# Fitting a minibinder to ribosomal protein bS6

The surface to be covered is a sheet of strands and adjoining loops on bS6, a protein of the bacterial small ribosomal subunit. It offers a hydrophobic patch bordered by charged side chains and exposed backbone.

Target sequence: MERRSNGMNKYESIFIINPELGEEKRKEVIDKIKAVITSSGGNLLGLDEWGVRRLAYPVKGCEEGYYCFLNLEAIPAVIESLERNYRTIEEIIKYLSVRIEERKPKPKKIKPKRYRPRIKQEYGNRRYESRRYERR

Starting binder, 74 residues: GEVEVETKDGVKVRASKEKNTVWIQLPGKPEEEGKIYDLAFMRLQLKKLEQDPNLSKEARALIRALREAFRRLQ

Predicted complex (target, then binder):
């Protein structure tokens, strides 16, 4: 029997900080984001600072960004608060958050058109699951 | 690391670790309508797409192309 989750979902999120921000100010931004999660009742599972990377296209005048990856467990209201903070903190230039569902059996090999696909096949998923925890 | 993939579905994907880009051209669209995405963001977005139980034929084609591109990019 599955234990009730209390509405907690798993999320992964990337946010990008202006790379010209000094280390002290960058730490303040990161600490603020951590505090938003914990003060809203979320459980921060990990935060990984990937460092400066090229942006695929210029964003807010920047051609590079300081990438941060985090994962957390939270009710949806926490994610809404998190993304509100992403939008209001000037030093954060871009972000994306994705809900991560517990792994489910993927649709199995589809039978000929005459039959409806009902076969499920568990994928051994070897493509690029994240190297962290899925990554820490 | 750079790769280029074109699947039988007609989806083209060019991915570059150095540039942190993924370029995608959908089937039947002219090349100038191809779009560039952030590689790191696209890897995360692919996780969302792979979890969707109600994938359209077009989405499945895109997923196949992205999975192949990311598999080869490593």

All structures and outcomes here are computed, not measured.

The binder's first helix lays F41 and L44 across target I14, L96 and V98, while its strands meet target R54, A56 and Y67. Each variant applies swaps to the current lead, initially the starting binder.

## The helix and its neighbouring strands

Problem: Binder L44 rests against target E12, I14, L96 and V98, while Q74 makes no stable contact. What does L44F + Q74E do?

Solution: Predicted affinity is much lower. F44 meets target E12, S13, I14 and F69, the binder shifts, and its K47 leaves target I100. The ring may be too bulky for leucine's place.

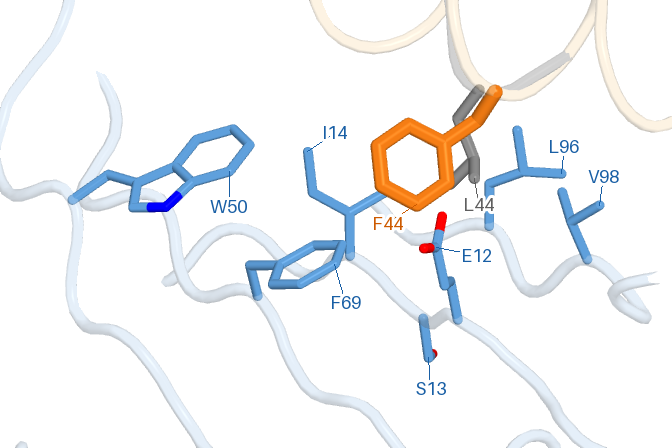
L44F (old side chain gray, new orange) among target residues in blue, including I14, F69 and L96. Dashes in these pictures mark polar contacts in a single prediction; a bond that most other predictions lack is treated as absent in the text.

Problem: Binder N20 hydrogen-bonds to target Y67 and the R54 backbone. How does N20Q + L44Q + Q74L fare, changing it along with the central leucine and the free end?

Solution: It ranks far lower, with no reliable docking. Glutamine may be too long at 20 and too polar at 44.

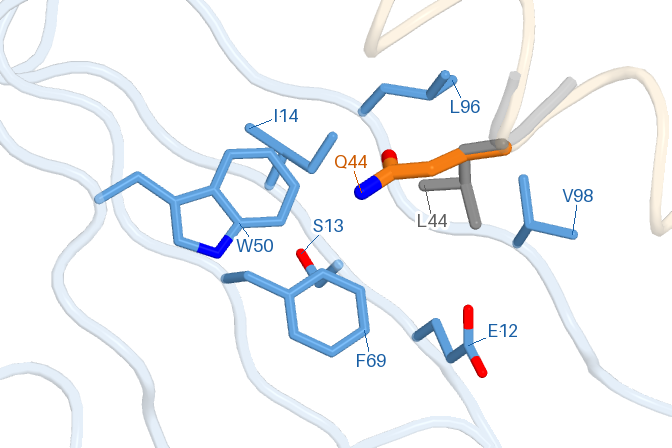
L44Q overlaid on the earlier pose, near target I14, L96 and V98.

Problem: Binder D38 lies against target Y67 and hydrogen-bonds to it, whereas binder R67 has no lasting contact. What follows from D38V + R67N?

Solution: A large predicted loss follows, and the binder's placement becomes uncertain. Valine cannot form aspartate's hydrogen bond, a plausible cause.

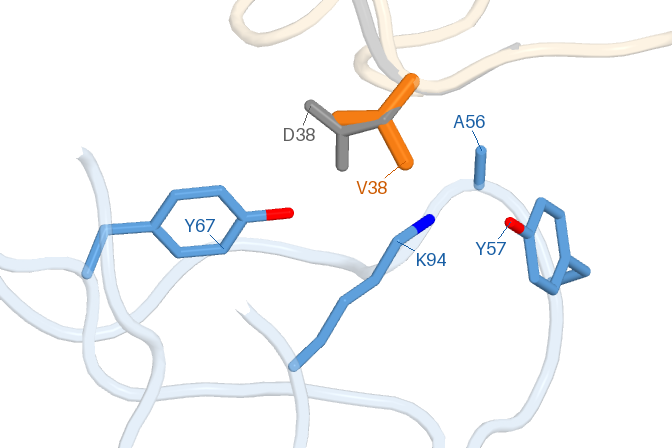
D38V overlaid near target A56, Y67 and K94.

Problem: Binder T21 touches target A56, while loop residue P27 and second-helix E68 lack stable contacts. How does T21A + P27A + E68R compare?

Solution: It ranks higher and becomes the current lead, carrying all three swaps forward. A21 still touches target A56, now joined by binder I36. A smaller residue may let the strands settle closer, though the other swaps could contribute.

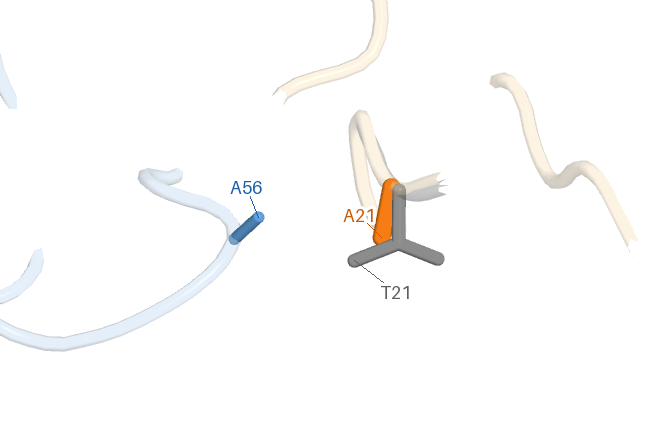
T21A beside target A56.

Problem: Next to L44 on the hydrophobic patch, binder Q45 grazes target L96. What is expected of L44A + Q45L?

Solution: The pair is predicted to weaken binding greatly, and no dependable complex emerges. Alanine probably leaves a gap that a neighbouring leucine cannot fill.

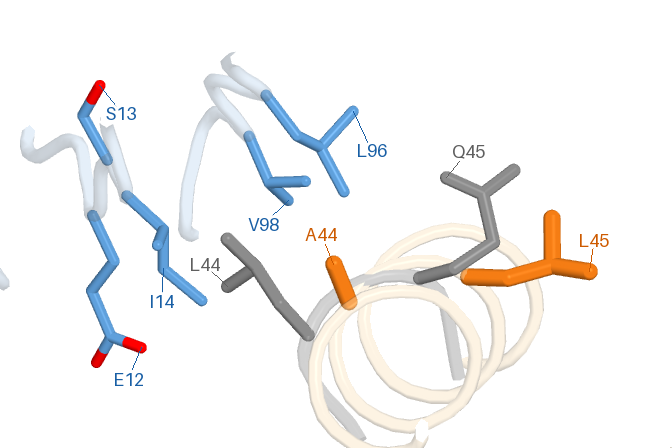
L44A + Q45L overlaid near target I14, L96 and V98.

## The polar borders

Problem: Binder Q51 hydrogen-bonds to the backbone of target R99 and E101. Binder A21 touches target A56, and Y37 brushes target A56 and Y57. Where does A21I + Y37V + Q51H rank?

Solution: It ranks far lower. H51 lies against target E101 and R103 without those bonds, I21 loses contact, and binder N20 loses its hydrogen bonds as the pose moves. Disruption at both ends of the interface likely matters.

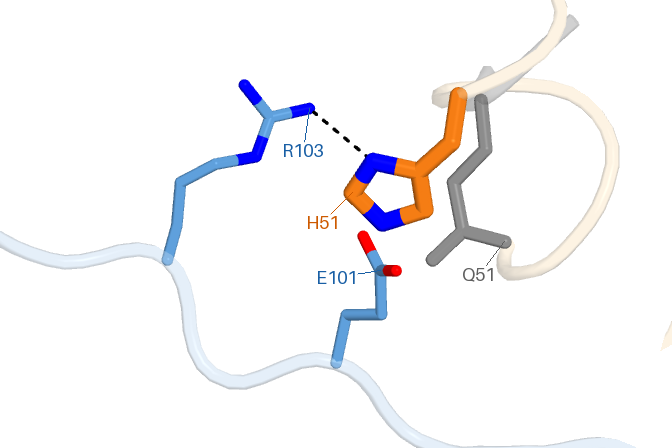
Q51H with target E101 and R103.

Problem: Binder K47 forms a salt bridge with target E12, E18 skims target R54, and N20 bonds to target R54 and Y67. What does E18P + N20Y + K47N bring?

Solution: Predicted affinity falls steeply, leaving no trustworthy pose. Losing the charge pair and asparagine's bonding geometry could explain it, as could a loop strained by proline.

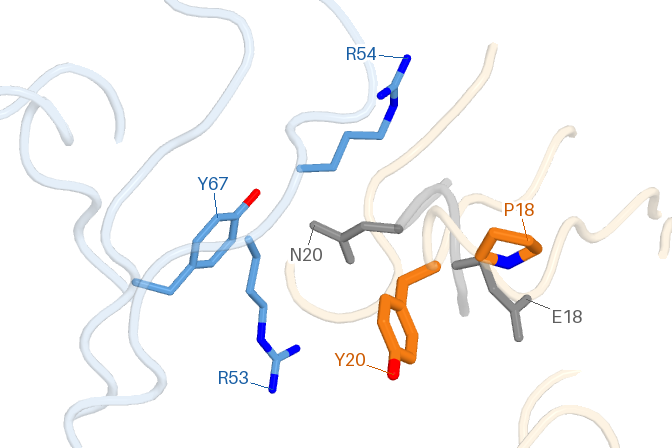
E18P + N20Y overlaid near target R53, R54 and Y67.

Problem: Q45F + K47R puts a ring where glutamine grazes target L96 and keeps a positive charge opposite target E12. What happens?

Solution: The combination is predicted to be very damaging. With the docking unresolved, either crowding by the ring or arginine's different shape could be responsible.

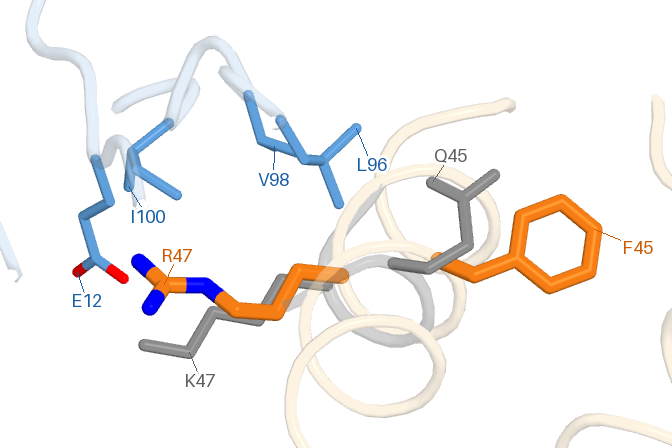
Q45F + K47R overlaid near target E12, L96 and I100.

## Around target Y67 and the hydrophobic patch

Problem: Binder F41 nestles among target I14, I16, Y67 and K94 to L96. Binder I36 meets target A56, and D38 bonds to target Y67. How does I36G + D38Y + F41D do?

Solution: It ranks far lower and has no convincing pose. Burying a charge at 41 is probably costly, and the other swaps may compound that.

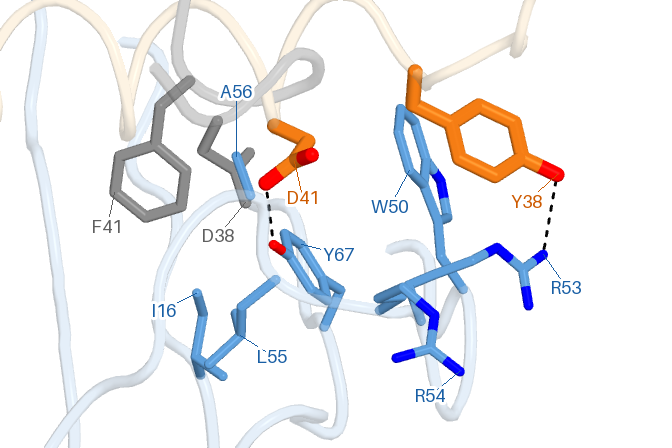
D38Y + F41D with target I16, W50, A56 and Y67.

Problem: D38F + Q45A replaces the hydrogen-bond partner of target Y67 and trims a light contact with target L96. What is the effect?

Solution: The predicted loss is large, and the binding geometry is unclear. Like valine and tyrosine, phenylalanine may be a poor substitute for a short, charged acceptor.

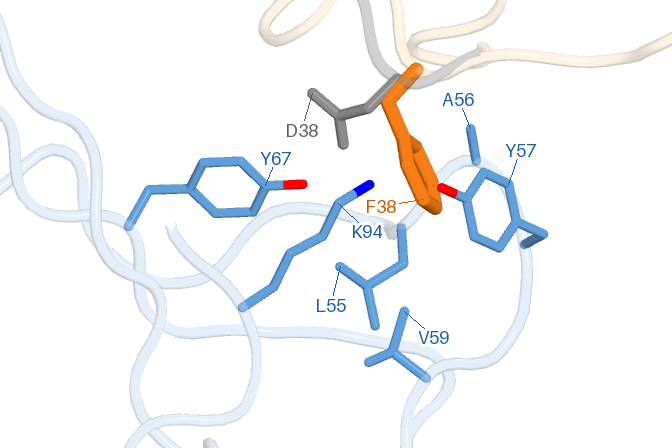
D38F overlaid near target Y57, Y67 and K94.

Problem: Binder L44 and K48 both lean on target V98. What comes of L44V + K48W?

Solution: Binding is predicted to weaken sharply, with no settled arrangement. Valine may reach too little of the patch, while tryptophan may crowd its edge.

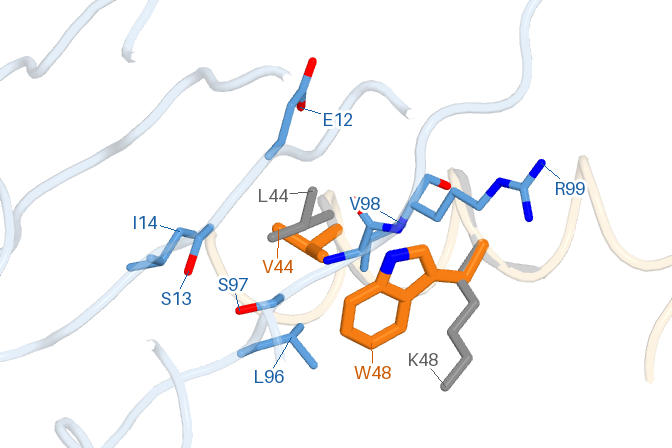
L44V + K48W overlaid near target I14, L96 and V98.

Problem: F41L + K48I + Q51L changes the ring on the patch, the lysine on target V98 and the glutamine bonded to target R99 and E101. How does it rank?

Solution: It falls far below the current lead, without a reliable pose. L51 cannot make side-chain hydrogen bonds, which may matter, but the swaps cannot be judged separately.

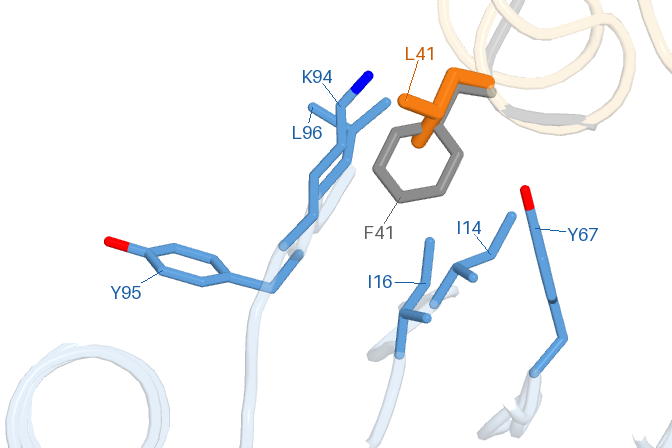
F41L overlaid near target I14, Y67 and L96.

Problem: Binder N20 bonds to target R54 and Y67, F41 covers target I14, and K48 meets target V98. What about N20R + F41Q + K48R?

Solution: Predicted affinity is far lower, and placement is doubtful. Glutamine probably suits the hydrophobic surface poorly, and R20 may be repelled by target R53 and R54.

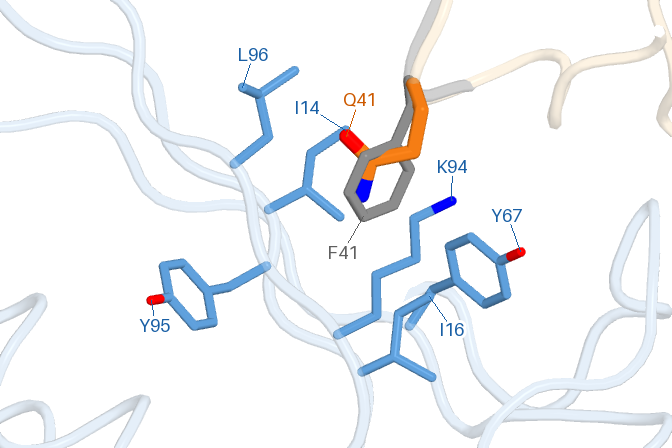
F41Q overlaid near target I14, I16 and L96.

Problem: Binder A40 sits against target Y67, which N20 also holds, while K48 rests on target V98. What does N20E + A40W + K48W yield?

Solution: It yields a large predicted loss and no credible docking. There may be too little room for the tryptophans, and glutamate lacks asparagine's hydrogen-bond donor.

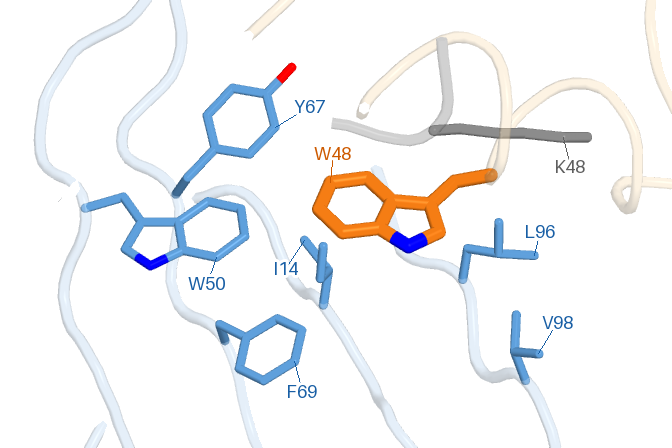
K48W with target I14, W50, F69 and V98.

## Along the helix face

Problem: L44I + Q51S alters the leucine on target I14, L96 and V98 and the glutamine holding the target backbone. What results?

Solution: The variant ranks much lower. I44 contacts target I14, F69 and V98, and S51 touches target E101 without the backbone bonds. Binder A40 gains target W50, while I36 loses target A56. Serine is likely too short, and isoleucine's branching may alter the fit.

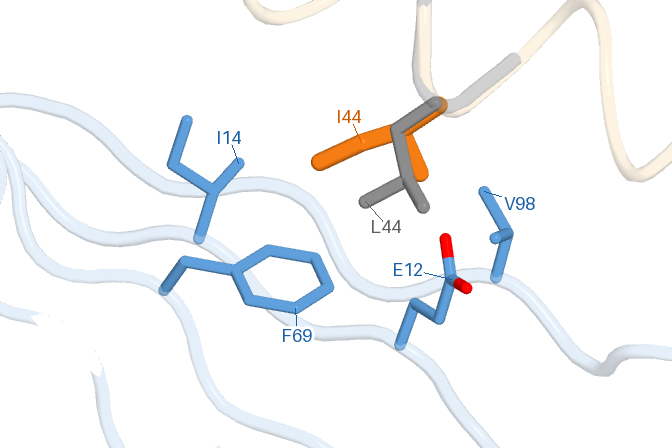
L44I with target E12, I14, F69 and V98.

Problem: A21T + L44R restores threonine beside target A56 and replaces the leucine on the patch. How does it fare?

Solution: It is predicted to be severely damaging, with no well-defined complex. Since the starting binder docks with T21, the charge at 44 is the likelier cause.

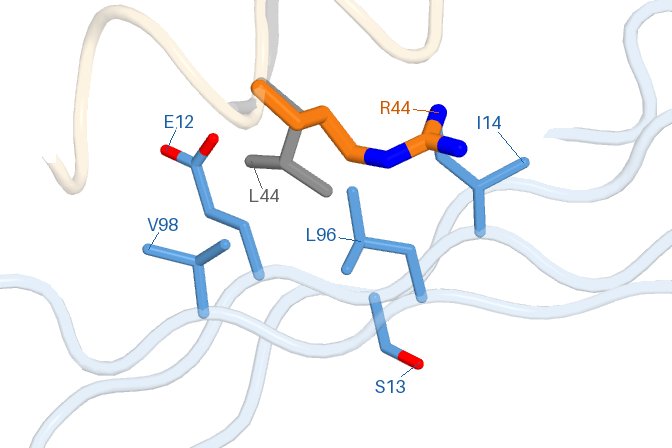
L44R overlaid near target E12, I14 and V98.

Problem: Binder N20 and Q51 both bond to the target backbone, and Q45 brushes target L96. What does N20L + Q45N + Q51M do?

Solution: Predicted affinity drops greatly. L20 touches target R53 and Y67, M51 touches target E101, and N45 still brushes target L96. The binder shifts, gaining target W50 at A40 but losing target A56 at A21 and target Y67 at F41. Nonpolar contact apparently cannot replace the hydrogen bonds.

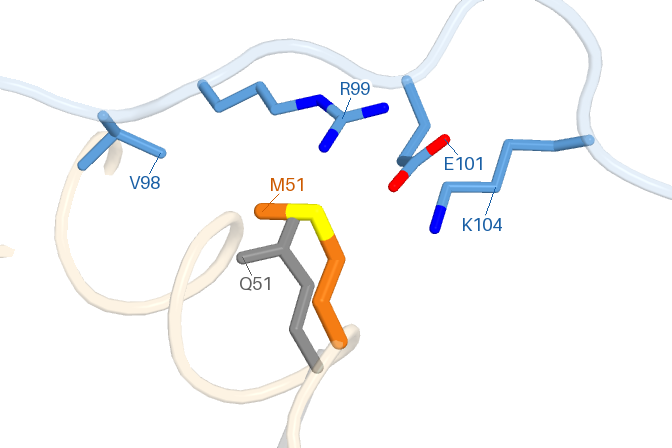
Q51M with target V98, R99 and E101.

Problem: Binder F41 spans target I14, I16, Y67 and K94 to L96, while Q45 hardly reaches target L96. Where does F41L + Q45R land?

Solution: It is predicted to strengthen binding and becomes the current lead. In a shifted pose, L41 contacts target I14, K94 and L96, and R45 now rests on target L96. Leucine keeps the site hydrophobic, and arginine's long chain may add packing, though neither swap is tested alone. The earlier loss involving F41L therefore seems to depend on its accompanying swaps.

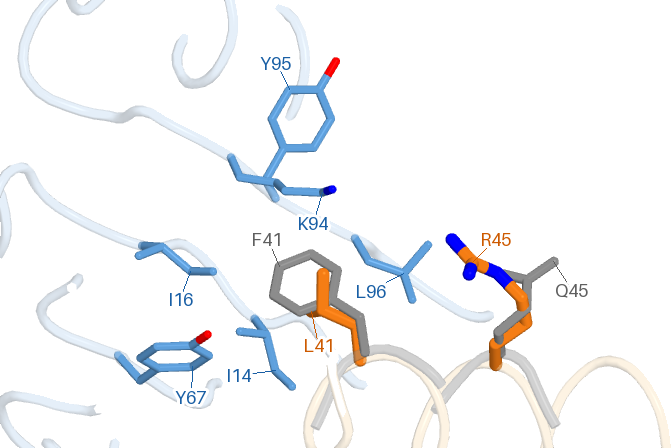
F41L + Q45R with target I14, K94 and L96.

## The whole interface

The best design carries T21A + P27A + F41L + Q45R + E68R. It ranks far higher than the start, and its interface is predicted with confidence.

Final sequence: GEVEVETKDGVKVRASKEKNAVWIQLAGKPEEEGKIYDLALMRLRLKKLEQDPNLSKEARALIRALRRAFRRLQ

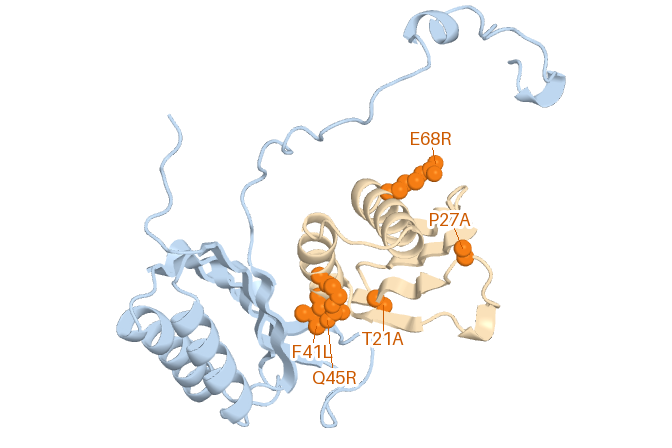
The final complex, with the target pale blue, the binder pale orange and changed side chains as orange spheres.

The predictions favor a hydrophobic centre held between precise polar contacts, although every variant combines swaps, so individual roles are inferred. On the binder's helix, they favor leucine at 44 over target I14, L96 and V98, and a nonpolar residue at 41, best as leucine paired with R45. At the borders, they favor N20 and D38 bonding to target Y67, N20 and Q51 holding the target backbone, K47 pairing with target E12, and K48 lying on target V98. Small alanines suit binder positions 21 and 40.

The changes to avoid are those that accompany large predicted losses: polar or charged residues at 41 or 44, a different shape at 44, tryptophan at 40 or 48, and replacement of the hydrogen-bonding side chains at 20, 38 and 51.